Varying an antibody against a DUF551 protein

The surface this antibody Fv covers is a patch of loops and short stretches of strand, mixing hydrophobic and charged side chains, on a DUF551 domain-containing protein from Enterobacterales.

Target sequence: MNWTSVKFKMPETTKMISWFIVNTAKGVGVTTYSPLDGFSTTVFIDNSEYHGVEVTHWIPIPPPPAE

Starting antibody: VH: QVQLVQSGAEVKKPGASVKVSCKASGYAFLNRFIHWVRQAPGQGLEWMGRINPAAGDTKYAPRLQDRVTMTRDTSTSTVYMELSSLRSEDTAVYYCARLATIDGVYWGQGTTVTVSS VL: DVVMTQSPLSLPVTLGQPASISCKSSQSFVDEDGDLSLNWFQQRPGQSPRRLIYEISKRDSGVPDRFSGSGSGTDFTLKISRVEAEDVGVYYCMQYTQPPLTFGQGTRLEIK

Modelled complex:
């Protein structure tokens, strides 16, 4: 898994809302991305919800195992 | 409070260029894309493109891509739209906008650009 | 490009009566999951546009419940159940599921 900095590029998606693994100053969590508006600043980390949090890097959520 | 404040009205001759600024405040500037939309007198809305303030990457409407350039200055939280080789058909009000699905939609006040000989 | 076509382009309405605005797309514009991003905007005279409806039928914050959106496929509708004087303006549909972002031509609502 390779981190991608938001300063280099954003995800290339066609969905209106997609979930990503994200890095923030509060830790690693998950949030949503929109090709219309960028990353949400509401991030879920370790069962907690953080608001106003800047996303610095992202990784795609892998698809479910093929079993 | 989220605000998008644009530069003042411009009068230009055909063949010139115009550069409109849009200063953002009240939110994390790098997290949200800024769109540019224009409206010719008595006409509807036309999307021109958008810029990602973090990386500076852009996407332009195909009809304008040869003439439009969008940039930003992260130190002043400002985006710019420059349109070159102006024609009378480019006379319009130019808006910057933050078009967000979850966080709400915000528009600048608009910048009137008049192109006349 | 997905062309969005509105009708009617001019809509005179009596206060307190319902209004209905149609928006038709030249082709389907779903994402890979089949989701649609169809929005409705209101532009009052002399003002910047304001979003009313997103994702076909969801009202934006602060939008009165007399506004509703519906539709599927290529046919979409904005309804105002009881028109008020403050509703005067131009209404635009917009899609963004398939680049570039495209608007309808606008429907001018006036009180007759």

All structures and binding effects here are computed predictions, not laboratory measurements. Antibody residues are marked heavy or light and numbered sequentially along each chain. The parent is the best design so far.

1. With arginine in place of light Asp35 and glutamate in place of light Tyr96, how does binding compare with the start? Prediction: better. Light Arg35 still touches target Met16 and adds a hydrogen bond to the Ile17 backbone. That may outweigh light Glu96 giving up contact with target Leu36 and sitting near the like-charged Asp37. This variant becomes the parent.

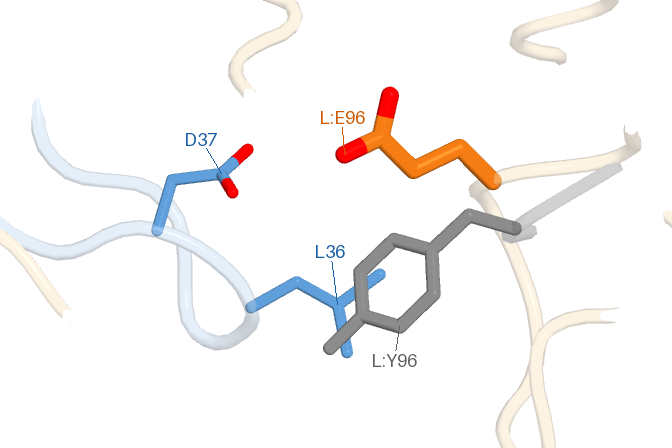
Light Tyr96 (gray) to glutamate (orange) beside target Leu36 and Asp37 (blue), with the old binder laid onto the new pose. In every panel, a dashed line is a polar contact in that particular model; a bond that most other predictions lack is treated as absent in the text.

2. Is leucine in place of heavy Ala100, with threonine in place of light Ser37, affinity-enhancing, affinity-reducing or neutral? Prediction: strongly affinity-reducing. The original small residues sit by target Asp37 and Met16, respectively. Crowding is plausible, but the variant has no reliable pose to show it.

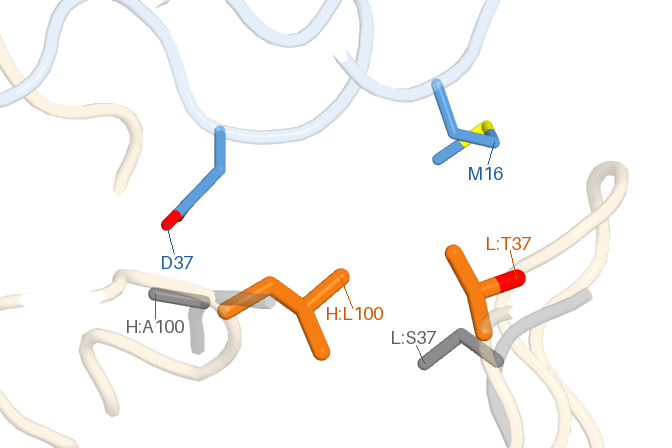
Heavy Ala100 to leucine and light Ser37 to threonine, with target Met16 and Asp37.

3. Does valine in place of both light Arg35 and light Ser37 leave affinity intact? Prediction: no, it drops. Both valines still touch target Met16, but the arginine's hydrogen bond to the Ile17 backbone disappears, which may contribute.

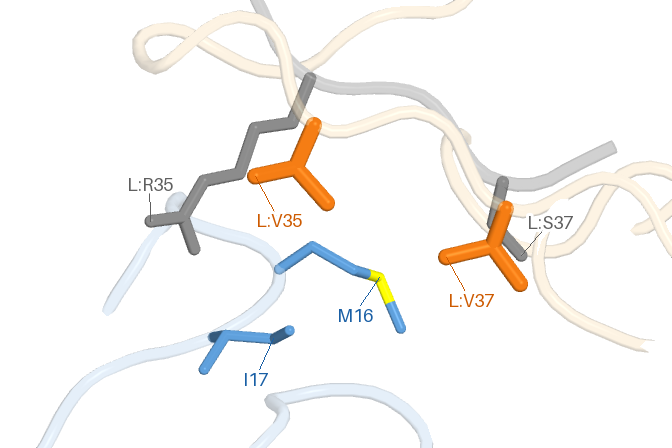
Light Arg35 and Ser37 to valines, with target Met16 and Ile17.

4. Up, down or flat: binding with valine in place of heavy Thr101 and tyrosine in place of light Pro99? Prediction: sharply up. Heavy Val101 keeps its backbone hydrogen bond to target Asp37 and nestles against Met16, Ile17 and Leu36, hydrophobic neighbors that probably prefer a methyl to a hydroxyl. Light Tyr99 adds a hydrogen bond to the target's Pro35 backbone. Either could drive the gain, and both carry forward.

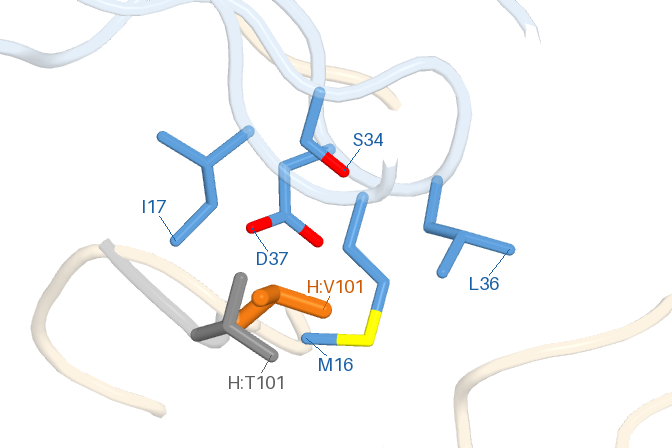
Heavy Thr101 to valine, with target Met16, Ile17, Leu36 and Asp37.

5. Does arginine in place of heavy Leu99, with methionine in place of light Glu96, cost any binding? Prediction: yes, a great deal. Heavy Arg99 forms a salt bridge with target Asp37 while heavy Arg32 loses its own, suggesting competition. Light Met96 removes a negative charge near that aspartate but only grazes the target.

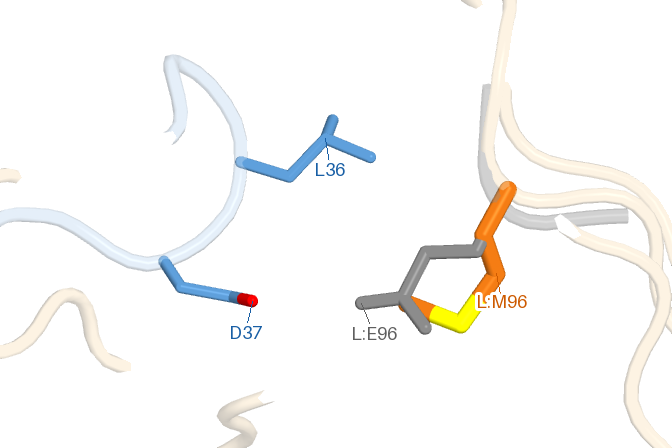
Light Glu96 to methionine, with target Leu36 and Asp37.

6. With leucine in place of light Asp31, how does binding compare with the parent's? Prediction: worse. Leucine touches target Met16 but cannot hydrogen-bond to its backbone. Light Asp33 takes over that bond and loses its salt bridge to target Lys15, apparently a poor trade.

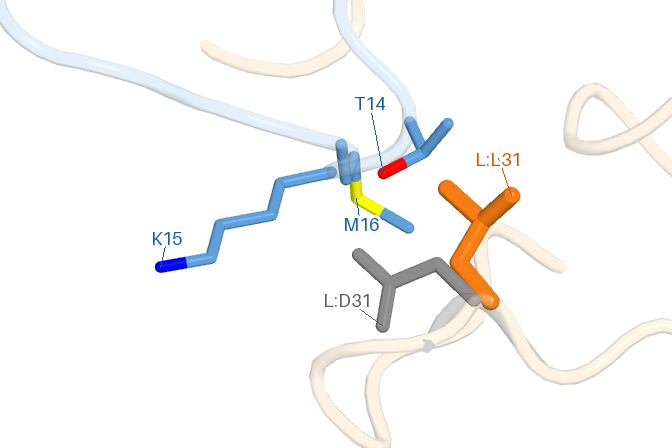
Light Asp31 to leucine, with target Thr14, Lys15 and Met16.

7. Does asparagine in place of light Glu32, with glutamine in place of light Asp33, enhance, reduce or preserve affinity? Prediction: it greatly reduces it. The neutral amides lose a hydrogen bond to target Thr14 and the salt bridge to Lys15, suggesting that this lysine favors acidic partners.

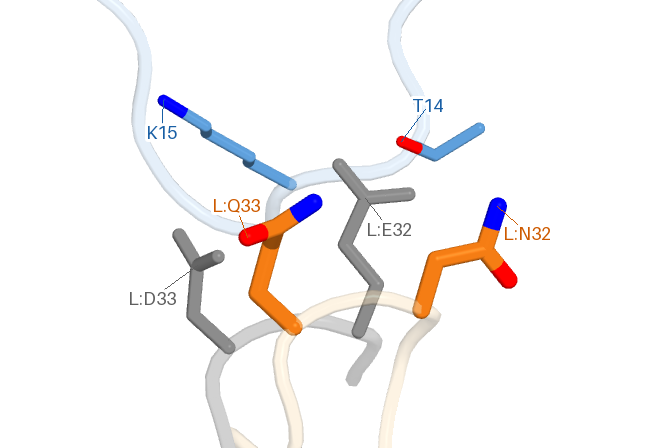
Light Glu32 to asparagine and Asp33 to glutamine, with target Thr14 and Lys15.

8. Is affinity intact with threonine in place of heavy Asp103 and tyrosine in place of light Arg35? Prediction: no, it falls steeply. The aspartate's hydrogen bonds to target Thr41 vanish, and tyrosine rests against target Ile17 without arginine's bond to the backbone. Either loss could matter.

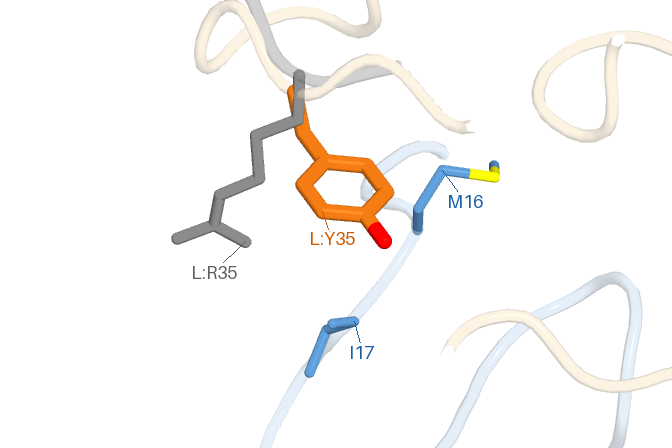
Light Arg35 to tyrosine, with target Met16 and Ile17.

9. Up, down or flat: binding with valine in place of heavy Arg32? Prediction: far down. Arginine makes a salt bridge with target Asp37 and hydrogen bonds to the Asp37 and Phe39 backbones. Short, uncharged valine supplies none of these, and heavy Val101 loses packing too.

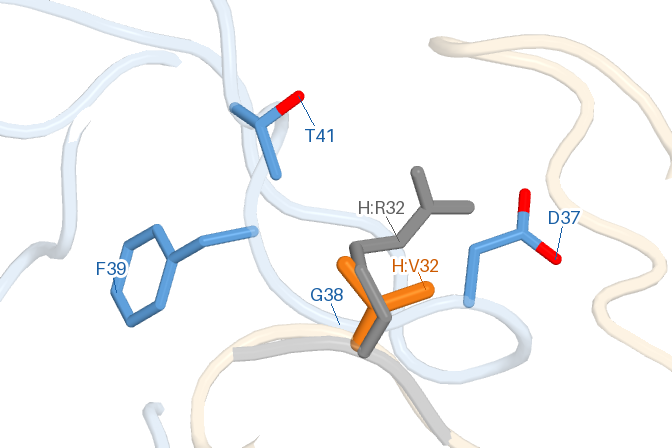
Heavy Arg32 to valine, with target Asp37, Phe39 and Thr41.

10. Does tyrosine in place of both heavy Asn52 and light Asp31 cost any binding? Prediction: yes, it weakens. Heavy Tyr52 stays against target Met10. Light Tyr31 spreads over target Lys15, Met16 and Pro35 but, like leucine before it, loses the bond to the Met16 backbone. Extra packing seems not to compensate.

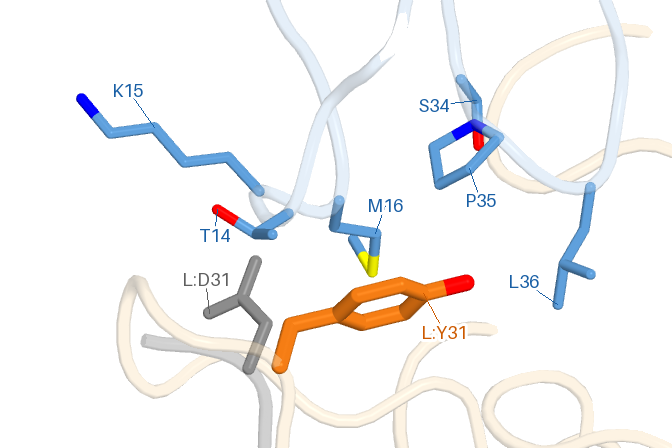
Light Asp31 to tyrosine, with target Lys15, Met16 and Pro35.

11. With alanine in place of heavy Arg32 and glutamate in place of light Ser37, how does binding compare with the parent's? Prediction: far worse. Glutamate maintains contact with target Met16, while alanine forfeits the bonds to target Asp37 and Phe39. This echoes trial 9, though glutamate may also contribute.

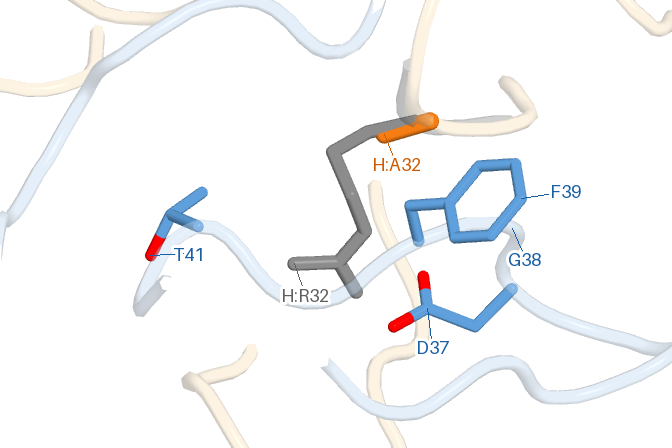
Heavy Arg32 to alanine, with target Asp37, Phe39 and Thr41.

12. Is arginine in place of heavy Ala54, with tryptophan in place of light Asp33, affinity-enhancing, affinity-reducing or neutral? Prediction: strongly affinity-reducing. In the parent, alanine meets target Val6 and aspartate pairs with target Lys15. Added bulk or altered charge could interfere, but the new pose is uncertain.

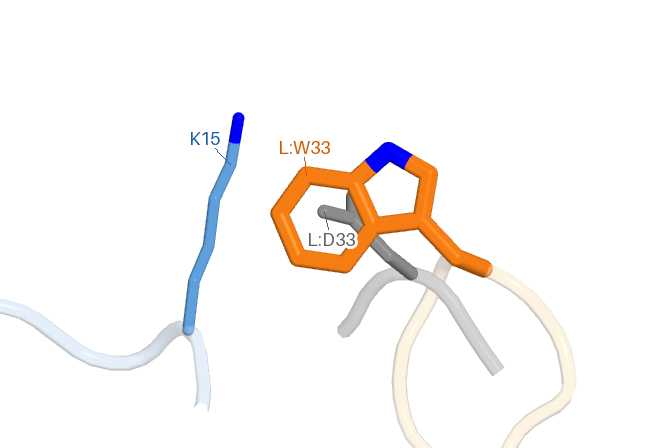
Light Asp33 to tryptophan near target Lys15, with the variant laid onto the parent's pose.

13. Is affinity intact with methionine in place of heavy Ala54 and glutamine in place of light Glu32? Prediction: no, it drops sharply. Methionine may crowd target Val6, and glutamine removes a charge beside target Lys15. Without a dependable pose, both explanations are tentative.

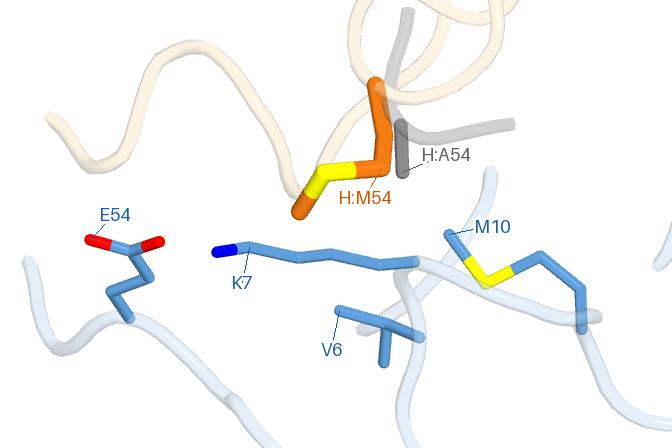
Heavy Ala54 to methionine, with target Val6, Lys7, Met10 and Glu54.

14. Up, down or flat: binding with lysine in place of heavy Leu99? Prediction: far down. Where leucine merely brushes target Asp37, lysine forms a salt bridge, and heavy Arg32 again loses its own. As in trial 5, another positive charge appears to disrupt the existing pairing.

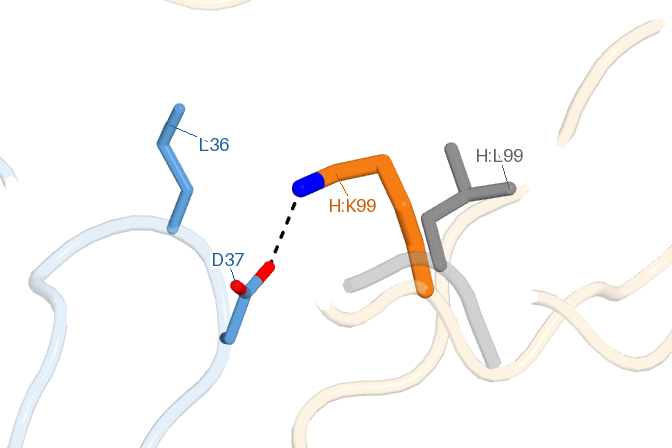
Heavy Leu99 to lysine, with target Leu36 and Asp37.

15. Does arginine in place of heavy Phe33 cost any binding? Prediction: yes, a great deal. The ring lies against target Met10 and the stretch from Pro35 to Gly38. A charged side chain probably suits this partly hydrophobic site poorly, although no trustworthy pose emerges.

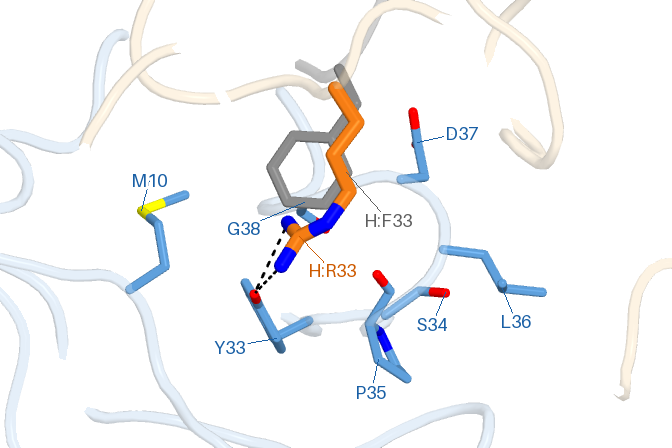
Heavy Phe33 to arginine, with target Met10 and Tyr33 through Gly38.

16. With leucine in place of heavy Asn31 and glutamate in place of light Asp33, how does binding compare with the parent's? Prediction: far worse. Leucine cannot reproduce asparagine's hydrogen bond to the target's Val55 backbone, and glutamate lengthens the partner of target Lys15. The pose is too uncertain to settle the cause.

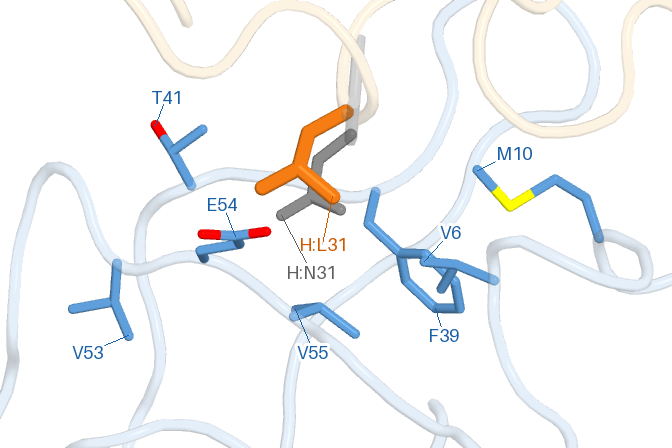
Heavy Asn31 to leucine, with target Phe39, Glu54 and Val55.

17. Is threonine in place of heavy Arg98 affinity-enhancing, affinity-reducing or neutral? Prediction: affinity-reducing. Arginine only skims target Thr41 and threonine makes no lasting contact, so the contacts do not explain this result.

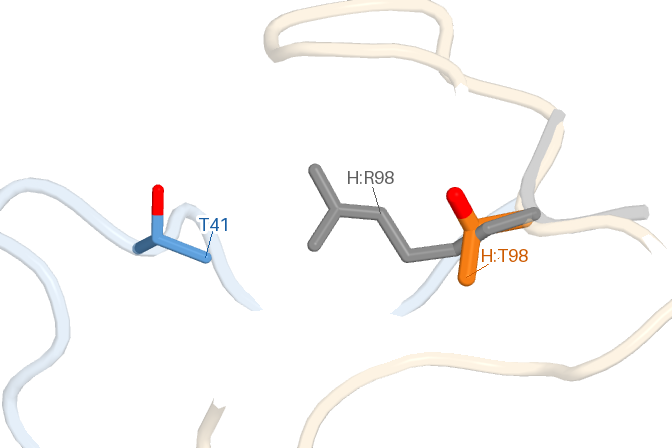
Heavy Arg98 to threonine, with target Thr41.

18. Does methionine in place of light Glu96, on its own, leave affinity unchanged? Prediction: no, it increases. Methionine keeps contact with target Leu36 and plausibly relieves repulsion from Asp37. The mutation is kept, and it points to heavy Arg99 as the likely problem in trial 5.

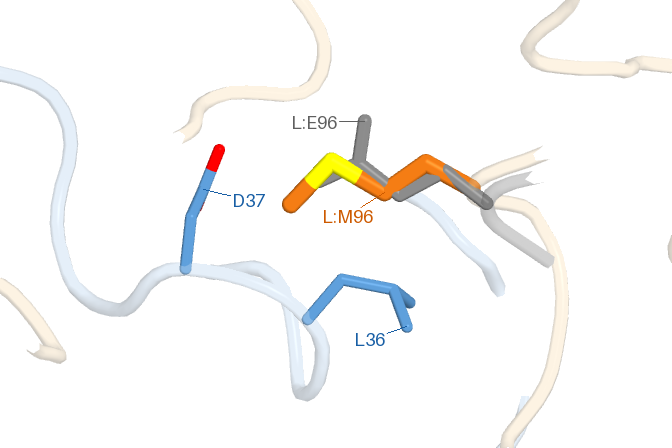
Light Glu96 to methionine, with target Leu36 and Asp37.

The best design overall comes from trial 18 and is predicted to bind far better than the start, with a confidently modelled interface. It carries heavy Val101 and light Arg35, Met96 and Tyr99.

Final antibody: VH: QVQLVQSGAEVKKPGASVKVSCKASGYAFLNRFIHWVRQAPGQGLEWMGRINPAAGDTKYAPRLQDRVTMTRDTSTSTVYMELSSLRSEDTAVYYCARLAVIDGVYWGQGTTVTVSS VL: DVVMTQSPLSLPVTLGQPASISCKSSQSFVDEDGRLSLNWFQQRPGQSPRRLIYEISKRDSGVPDRFSGSGSGTDFTLKISRVEAEDVGVYYCMQMTQYPLTFGQGTRLEIK

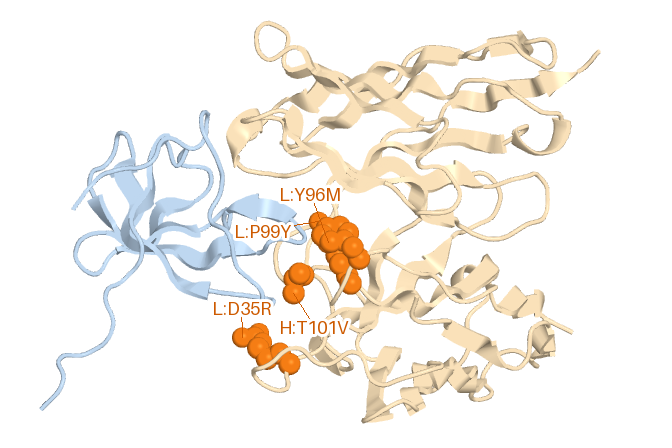
The final complex, with the target pale blue, the binder pale orange and side chains that differ from the start as orange spheres.

The predictions favor a binder built around target Leu36 and Asp37: arginine at heavy 32 for the salt bridge, an aromatic ring at heavy 33, and hydrophobic side chains at heavy 101 and light 96. Tyrosine at light 99 and arginine at light 35 belong to favored pairs of mutations, though, like heavy Val101, neither is tested alone. Along target Thr14 to Met16, the preference is for acidic residues at light 31 to 33.

The predictions disfavor a positive charge at heavy 99, replacing heavy Arg98 with threonine, and trading hydrogen bonds to the target's backbone for packing alone. More tentatively, since the evidence comes from paired mutations, they favor keeping heavy Asn31 and Asp103 and leaving heavy 54, heavy 100 and light 37 small.